# Mutating a helical minibinder against a response regulator

The target is a response regulator from Alphaproteobacteria, possibly a single domain of it: MVVDDSVVIRGLIGRWVDEERATAVVASHRNGRLAVEDVKRANPDVVVLDIEMPDMDGLTALPLLLKEKPGLVVIIASTLSRRNAEISLKALSLGAADYVPKPEGNSRVTTSPEFRRELIEKIISLGERARRRGQRPMSATLAMQARSASAPA

The starting binder has 63 residues: ESPRASRRRFERGWDRALRRFEEEHPGGDLADPEASAIFYAYLIEELPEEMARELREELEAAQ

Modelled complex:
Amino acid sequence: MVVDDSVVIRGLIGRWVDEERATAVVASHRNGRLAVEDVKRANPDVVVLDIEMPDMDGLTALPLLLKEKPGLVVIIASTLSRRNAEISLKALSLGAADYVPKPEGNSRVTTSPEFRRELIEKIISLGERARRRGQRPMSATLAMQARSASAPA
Amino acid sequence: ESPRASRRRFERGWDRALRRFEEEHPGGDLADPEASAIFYAYLIEELPEEMARELREELEAAQ
């Protein structure tokens, strides 16, 4: 899932993700509110989340996304600022899996192979780990407990 | 419309705008704000109408 208020950034990240064999875009949203509303239906392994958005910003959306899908991998993609350390710590404290600095201005995002490479590498690695966790069946013990819970309850 | 179909329409518009920019502004650097503004004007013309409207609104809000 790609969440950014720029149609250009959503389109480019979507293109980069779909060019990778291991990844595909399942949803794309222009603000945090739409992302939170759709996360259960879309059921993404990874959300790429911008911070500065109208309606609902990324720091507000992040805990709400994790509430809707616990264990969701959220990668913050935001511009570097004088508050970069505070933004990074706050996002990580709220449960973000990682942070990727976005170049200043949409024009620099379109021309930054470094941003593309860093973002795609993190999507693949963190998304693969999340998919392995999500695809693991309930343990044999947990499955046995679930069947037994029907009997003793 | 599926996300794939929507993405393909975006990509076609993007590629047309980029080709037009490269033709009319050879050696132009999209990292430059002035060149970027010209490219976004082409992109508005080449994108599907809904996406073009959204991009126009985004650029107006950035003023």

Every structure and binding outcome here is a computational prediction, and none comes from an assay.

## The middle of the binder's first helix

Is it true that the binder mutations E11Q + W14F would impair recognition of the target? No, recognition is predicted to improve, and this design becomes the running best. The binder's Glu11 starts in a salt bridge with the target's Arg15, whereas Gln11 hydrogen-bonds to the backbone of target Gly11 and rests against Gly14. The binder's Trp14 touches target Val8, Leu12 and Thr110, and the smaller Phe14 keeps the first two while trading Thr110 for Gly11.

Glycines leave a helix's backbone exposed, so a neutral amide and a compact ring may fit closely here. But the whole pose shifts, and neither mutation can take the credit alone.

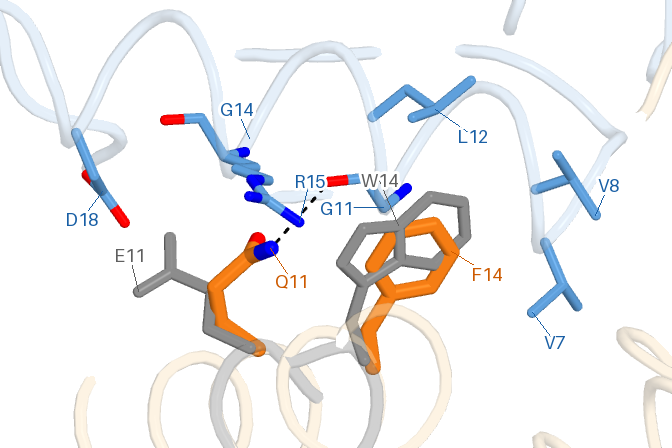
W14F and E11Q, with the old binder laid onto the new pose, old side chains in gray, new ones in orange, and target residues including Val8, Gly11, Leu12 and Arg15 in blue. In every panel, a dashed line is a polar contact in that particular model; the text goes by what most predictions agree on, which may be fewer bonds.

Is F10V + Q11M deleterious to binding? Yes, it is predicted to be. The binder's Phe10 lies across target Val7, Arg10 and Gly11, a span that valine is probably too short to cover. Methionine, meanwhile, cannot donate the hydrogen bond that Gln11 gives the target's backbone. Both explanations are inferences, since the variant cannot be placed reliably on the target.

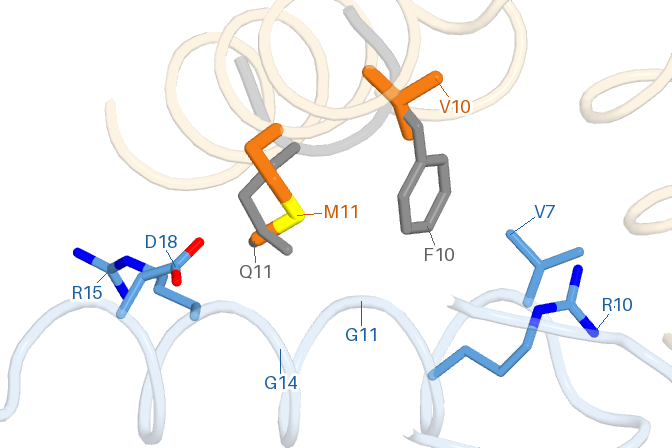
Q11M and F10V beside target Val7, Arg10, Gly11 and Gly14.

Does F14N + A31T improve, impair or maintain binding? It is expected to impair binding severely, and no dependable complex emerges. The binder's Ala31 only grazes target Ser107 and Thr111, while its Phe14 covers target Val8, Gly11 and Leu12. Putting a small polar amide on that hydrophobic patch is the likelier culprit, though this round does not separate the mutations.

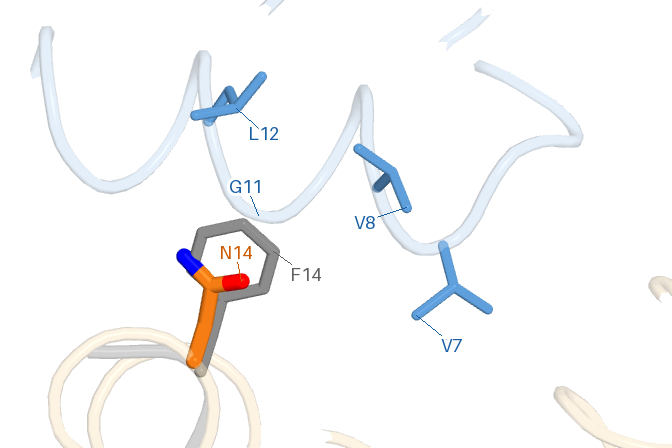
F14N, with the variant laid onto the earlier pose, near target Val8, Gly11 and Leu12.

## The target's arginines and their surroundings

After P3L + E54Q, does the binder hold the target more or less avidly? Less avidly, according to the prediction. In the running best, Pro3 leans on target Arg41, and Glu54, on the binder's third helix, touches target Val7 and forms salt bridges with Arg10 and Arg30. Glutamine keeps glutamate's shape but drops its charge, which plausibly weakens that pairing. The variant's pose is uncertain, and Leu3 may contribute too.

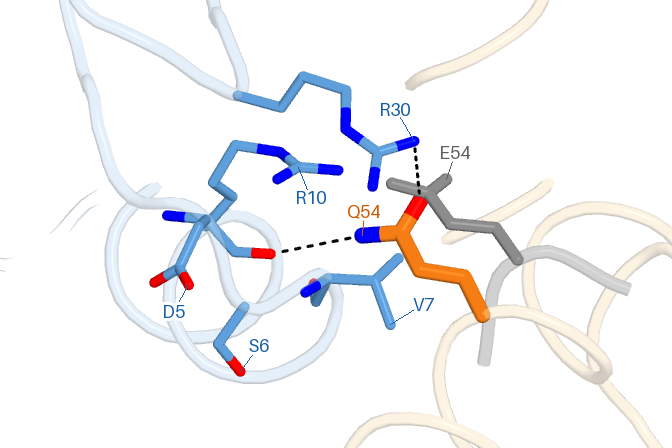
E54Q among target Val7, Arg10 and Arg30.

Should we expect Q11L + E54A to boost binding? No, expect a steep decline. Leucine has no amide to reproduce Gln11's hydrogen bond to target Gly11, and alanine has neither the reach nor the charge to engage target Arg10 and Arg30. Losing polar anchors on two helices at once may be why the binder finds no convincing position.

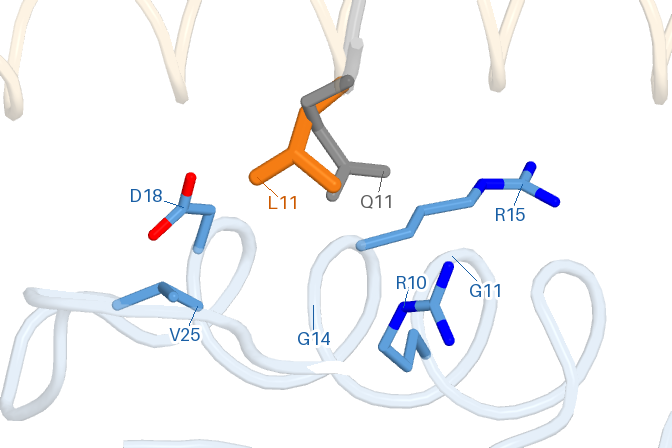
Q11L near target Gly11, Gly14, Arg15 and Asp18.

Does R4E + L18M + M51A favor or disfavor binding? It strongly favors predicted binding, and all three mutations join the running best. The binder's Arg4 sits near another positive charge, target Arg41, and Glu4 turns that repulsion into a salt bridge, although binder Pro3 slips away from the same arginine. Met18 lies against target Arg15 just as Leu18 does. Ala51 brushes target Val7, where Met51 has no lasting contact.

Target Arg15 also gains a salt bridge from the binder's Glu22, along with a like-charged neighbor in the binder's Arg19. Better charge matching overall is an appealing explanation, but the share due to each mutation is unknown.

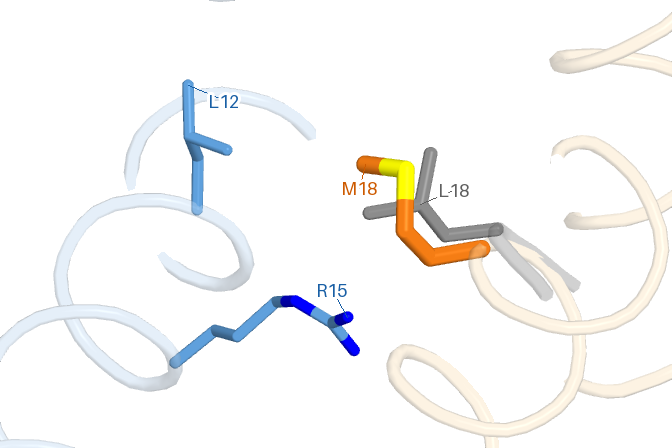
L18M beside target Leu12 and Arg15.

## The binder's loop and the helices facing the target

Would L30S + L55Y + E58T impair recognition of the target? Yes, predicted recognition suffers badly. The binder's Glu58 hydrogen-bonds to target Ser6, Asn106 and the backbone of Val7, whereas the shorter Thr58 holds on to nothing. In the binder's loop, Ser30 exchanges leucine's contact with target Thr110 for a hydrogen bond to the backbone of Val109. Tyr55 keeps Leu55's contact with target Val7 and adds Val8, which the binder's Tyr40 loses. The vanished Glu58 network is a reasonable suspect among these changes.

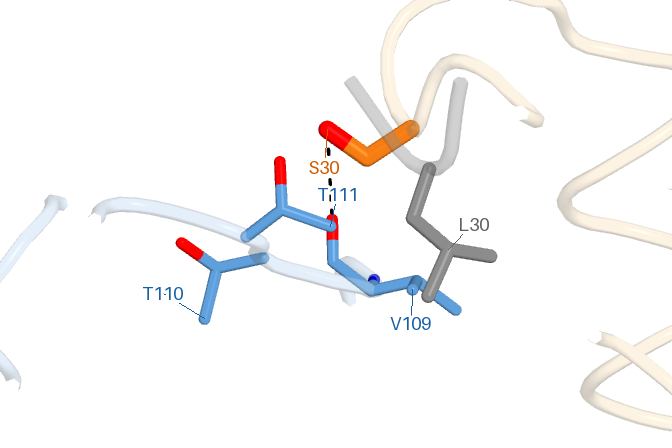
L30S next to target Val109, Thr110 and Thr111.

Is P3Q + Q11V harmful to binding? Yes, the computed effect is harmful. Gln3 makes a hydrogen bond to target Arg41, which Pro3 hardly reaches. Val11, however, gives up glutamine's hold on target Gly11 and Gly14 and merely skims Asp18. A new bond at the edge apparently does not make up for a loss in the middle.

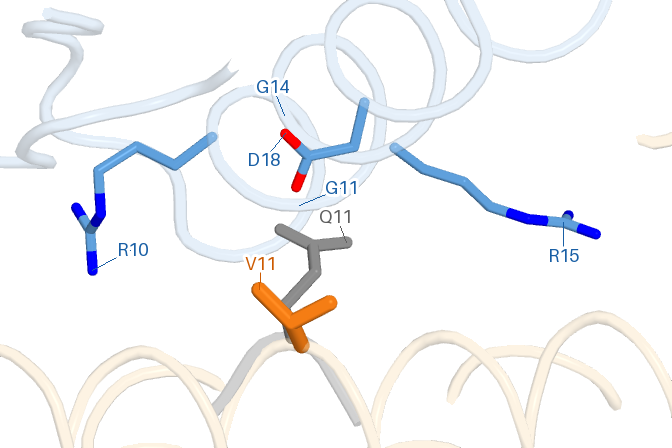
Q11V with target Gly11, Gly14 and Asp18.

What is the likely effect of E4P + F14Q + E54D on binding? It is predicted to impair binding greatly, leaving no trustworthy pose. Pro4 removes the salt bridge to target Arg41, and Gln14 replaces the ring covering target Val8 and Leu12 with a polar group. Asp54 keeps its charge but has less reach toward target Arg10 and Arg30. Any of these could matter, so the round cannot say whether aspartate alone would be tolerated.

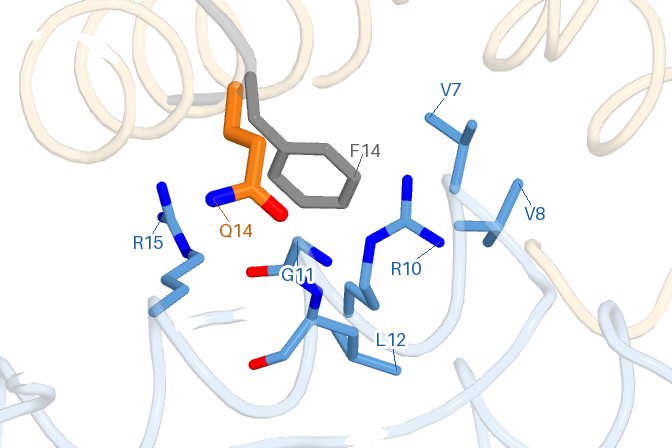
F14Q, with the variant laid onto the earlier pose, facing target Val8, Gly11 and Leu12.

With P3D + Q11T, does the binder bind more or less avidly? Far less avidly, the prediction suggests. Where Pro3 is only faintly in touch with target Arg41, Asp3 brings a negative charge close to target Asp38. Thr11, like valine before it, loses the bond to target Gly11 and scarcely meets Asp18. Threonine is polar, but it may be too short to stand in for glutamine, and the repulsion probably adds to the cost.

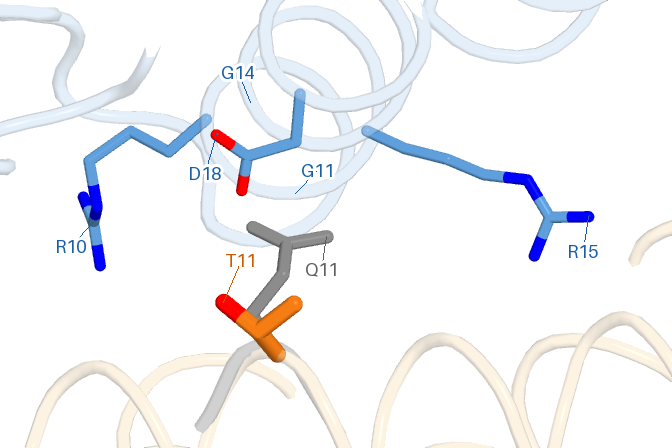
Q11T alongside target Gly11, Gly14 and Asp18.

## The flanks, around target Val25 and Ser107

Is it fair to say that R7Y + L30P + A31D would impair recognition? Yes, modelled recognition is weaker. The binder's Arg7 hydrogen-bonds to the backbone of target Val25 and lies along Val25, Ala27 and Ser28. Tyr7 bonds to target Asp18 instead and lets go of Ala27. In the loop, Pro30 swaps target Thr110 for Val109 and Thr111, and Asp31 turns alanine's glancing contact with Thr111 into a hydrogen bond.

Several other contacts appear, while the binder's Glu58 loses its bond to target Asn106. This mixture does not clearly explain the decline.

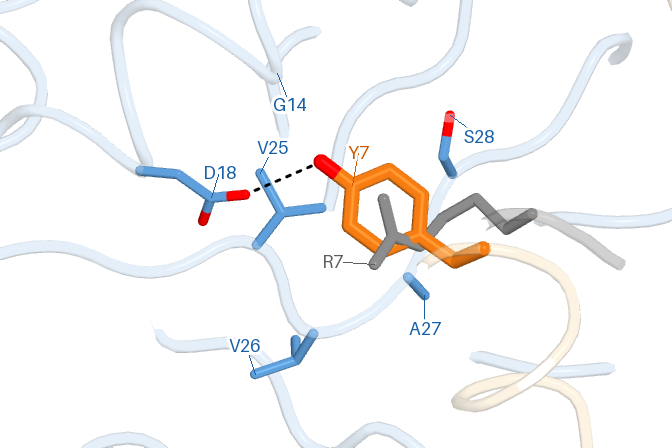
R7Y near target Asp18, Val25, Ala27 and Ser28.

Does S36L + E50D work for or against binding? It is predicted to do neither, so the running best stands. Leu36, on the binder's second helix, settles against target Ser107, which serine only just reaches. The binder's Tyr40 trades contact with target Val8 for a hydrogen bond to Asn106. Position 50 has no consistent partner on the target with either acid.

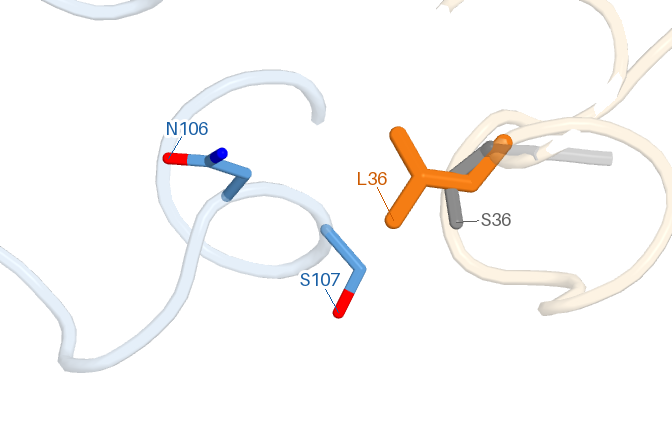
S36L beside target Asn106 and Ser107.

Will R7M + S36F improve binding, impair it or leave it alone? It is expected to improve binding, and the pair enters the running best. Met7 gives up arginine's backbone hydrogen bond and its contact with target Ser28, and lies along the nonpolar run of Val25, Val26 and Ala27. Phe36 spreads over target Asn106, Ser107 and Thr110, much more surface than Ser36 covers.

Nearby, the backbone of the binder's Leu30 gains a hydrogen bond to target Ser107, and its Tyr40 again moves from target Val8 to Asn106. Fuller packing on one or both flanks is the likely reason for the gain.

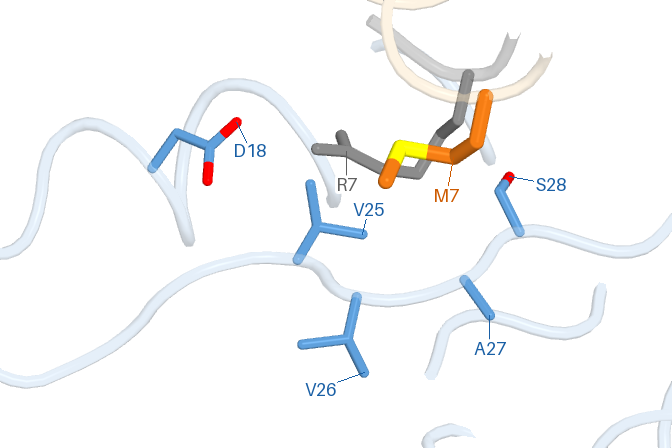
R7M alongside target Val25, Val26 and Ala27.

## Along the target's helix, from Val7 to Arg15

Does E1P + E58N leave the binder more or less avid for its target? Less avid, by prediction. Binder position 1 makes no steady contact in either form. Glu58 sits against target Ser6 and bonds to the backbone of Val7, while Asn58 bonds to the backbones of Asp5 and Val7. The binder's Leu30 also loses its bond to target Ser107, and its Phe36 leaves target Thr110. A negative charge generally suits the start of a helix, which may be why glutamate fares better here.

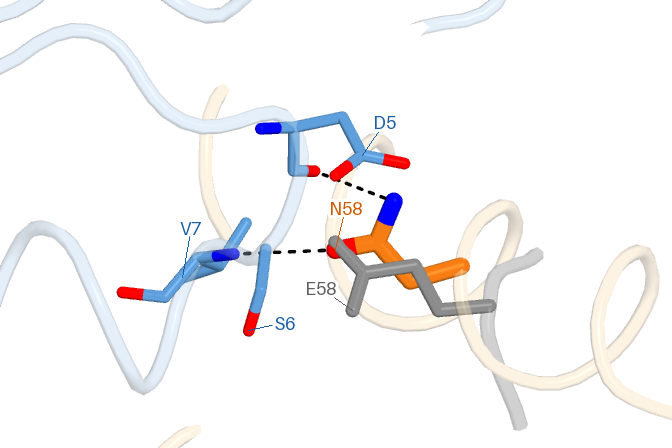
E58N with target Asp5, Ser6 and Val7.

Is a boost in binding likely from F14E + F36W? No, a large drop is predicted, and the variant has no well-defined pose. Glu14 would bring a charge to target Val8, Gly11 and Leu12, where Phe14 offers a nonpolar ring. Trp36 may also be too bulky for phenylalanine's place by target Ser107. Still, asparagine, glutamine and glutamate at binder position 14 all accompany large losses, which suggests that the site needs a hydrophobic residue.

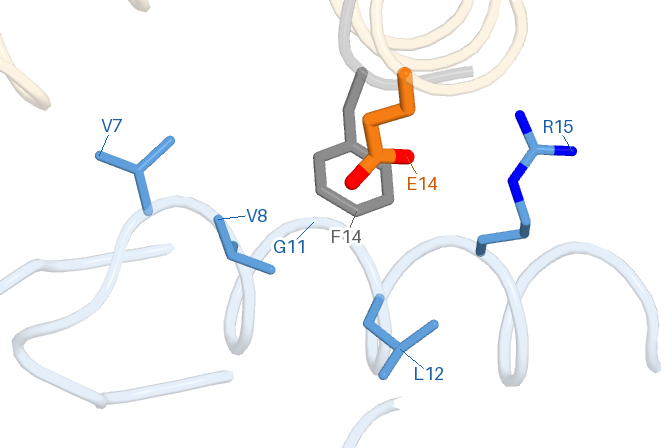
F14E facing target Val8, Gly11 and Leu12.

Would recognition of the target suffer with F10Y + D29V? Yes, it is predicted to suffer heavily. Binder position 29 only brushes target Thr111 before and after. Tyr10 keeps phenylalanine's contacts with target Arg10 and Gly11 and adds hydrogen bonds to the backbones of Val7 and Gly11, but it no longer nestles against Val7. The binder's Glu58 also leaves target Ser6. Fitting a hydroxyl into this close interface may cost more than its bonds repay, though the contacts alone do not account for so large a fall.

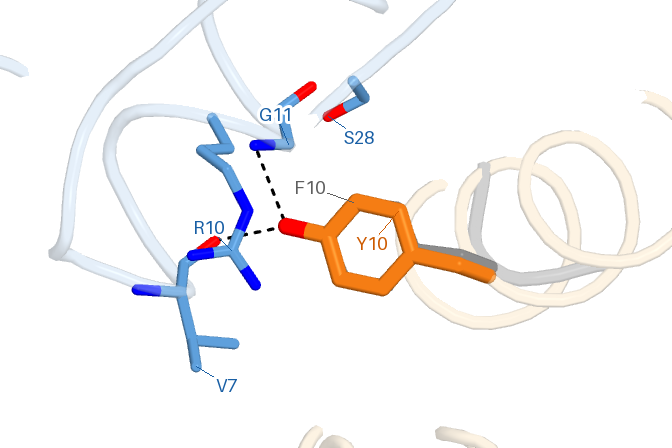
F10Y among target Val7, Arg10 and Gly11.

Is D15N + R19E deleterious to binding? No, it is computed to be neutral, and it is not carried forward. Both binder positions face the target's Arg15. Glu19 replaces a repulsion with a salt bridge, while Asn15 reduces a salt bridge to a hydrogen bond. The effects may cancel, or both may be small.

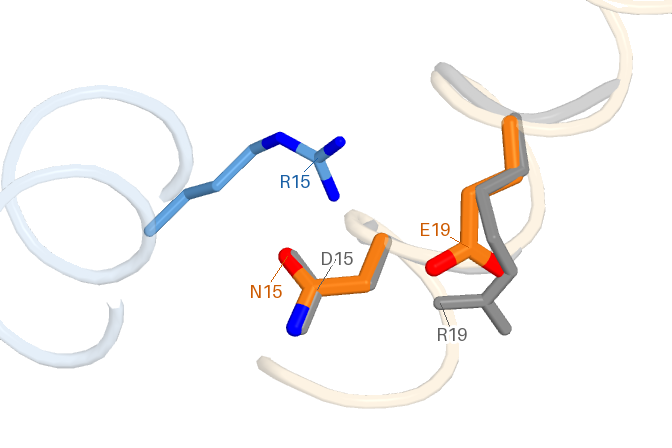
D15N and R19E around target Arg15.

## Binder positions 7 and 36

Would M7R + F36L strengthen, weaken or maintain binding? It is expected to weaken binding. Arg7 recovers its hydrogen bond to the backbone of target Val25 and its contact with Ser28, but gives up methionine's contact with Val26. Leu36 reaches only target Ser107, where phenylalanine also covers Asn106 and Thr110. This supports the value of Met7 and Phe36 as a pair without revealing which matters more.

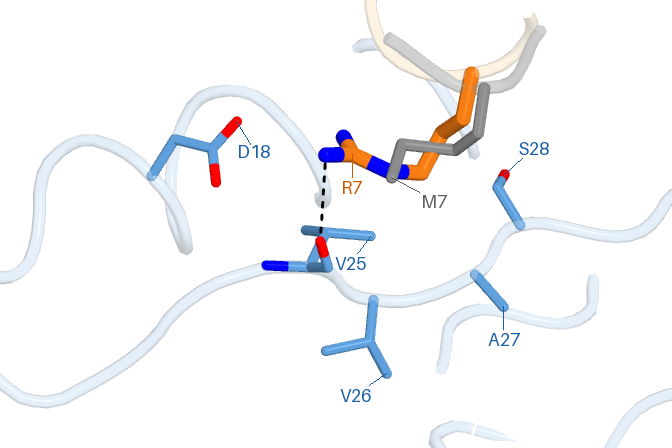
M7R next to target Val25, Val26, Ala27 and Ser28.

## What this target wants from a binder

The best design overall carries R4E + R7M + E11Q + W14F + L18M + S36F + M51A. It is predicted to bind far better than the starting design, with a confidently modelled interface.

Its sequence is: ESPEASMRRFQRGFDRAMRRFEEEHPGGDLADPEAFAIFYAYLIEELPEEAARELREELEAAQ

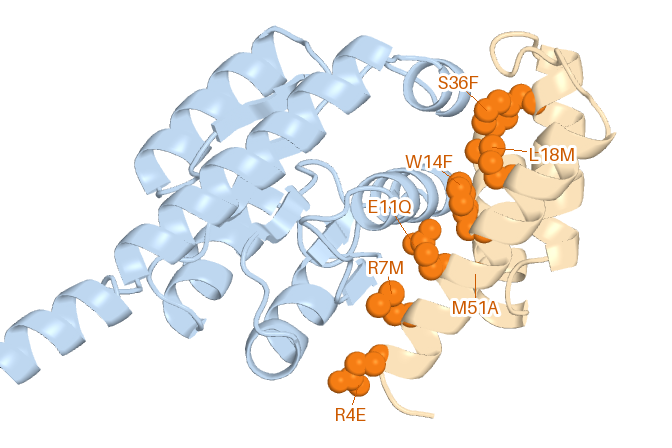
The whole final complex, with the target in pale blue, the binder in pale orange and the side chains that differ from the start as orange spheres.

Because every round combines mutations, preferences at single positions remain inferences. At the center, the predictions favor a close fit to the target's helix around Gly11. That means phenylalanine at binder position 10, another at 14 to cover target Val8 and Leu12, and glutamine at 11 to reach the exposed backbone. On the flanks they favor nonpolar packing, with the binder's Met7 along target Val25 to Ala27 and its Phe36 over target Asn106, Ser107 and Thr110.

Around this core, the predictions favor acidic side chains. The binder's Glu54 pairs with target Arg10 and Arg30, and its Asp15 and Glu22 pair with target Arg15. Its Glu58 bonds to the backbone of target Val7, a residue that its Leu55 also touches. Glu4 removes a repulsion with target Arg41, although its salt bridge is not among the final contacts. Where the target is itself acidic, at Asp18, the binder answers with Arg8.

The predictions argue against polar residues at binder position 14, valine or tyrosine at 10, and nonpolar or short side chains at 11. They also disfavor replacing the glutamates at 54 and 58, or placing an acid beside target Asp38. Several variants gain hydrogen bonds and still lose predicted affinity, so a new contact always has to be weighed against those it displaces.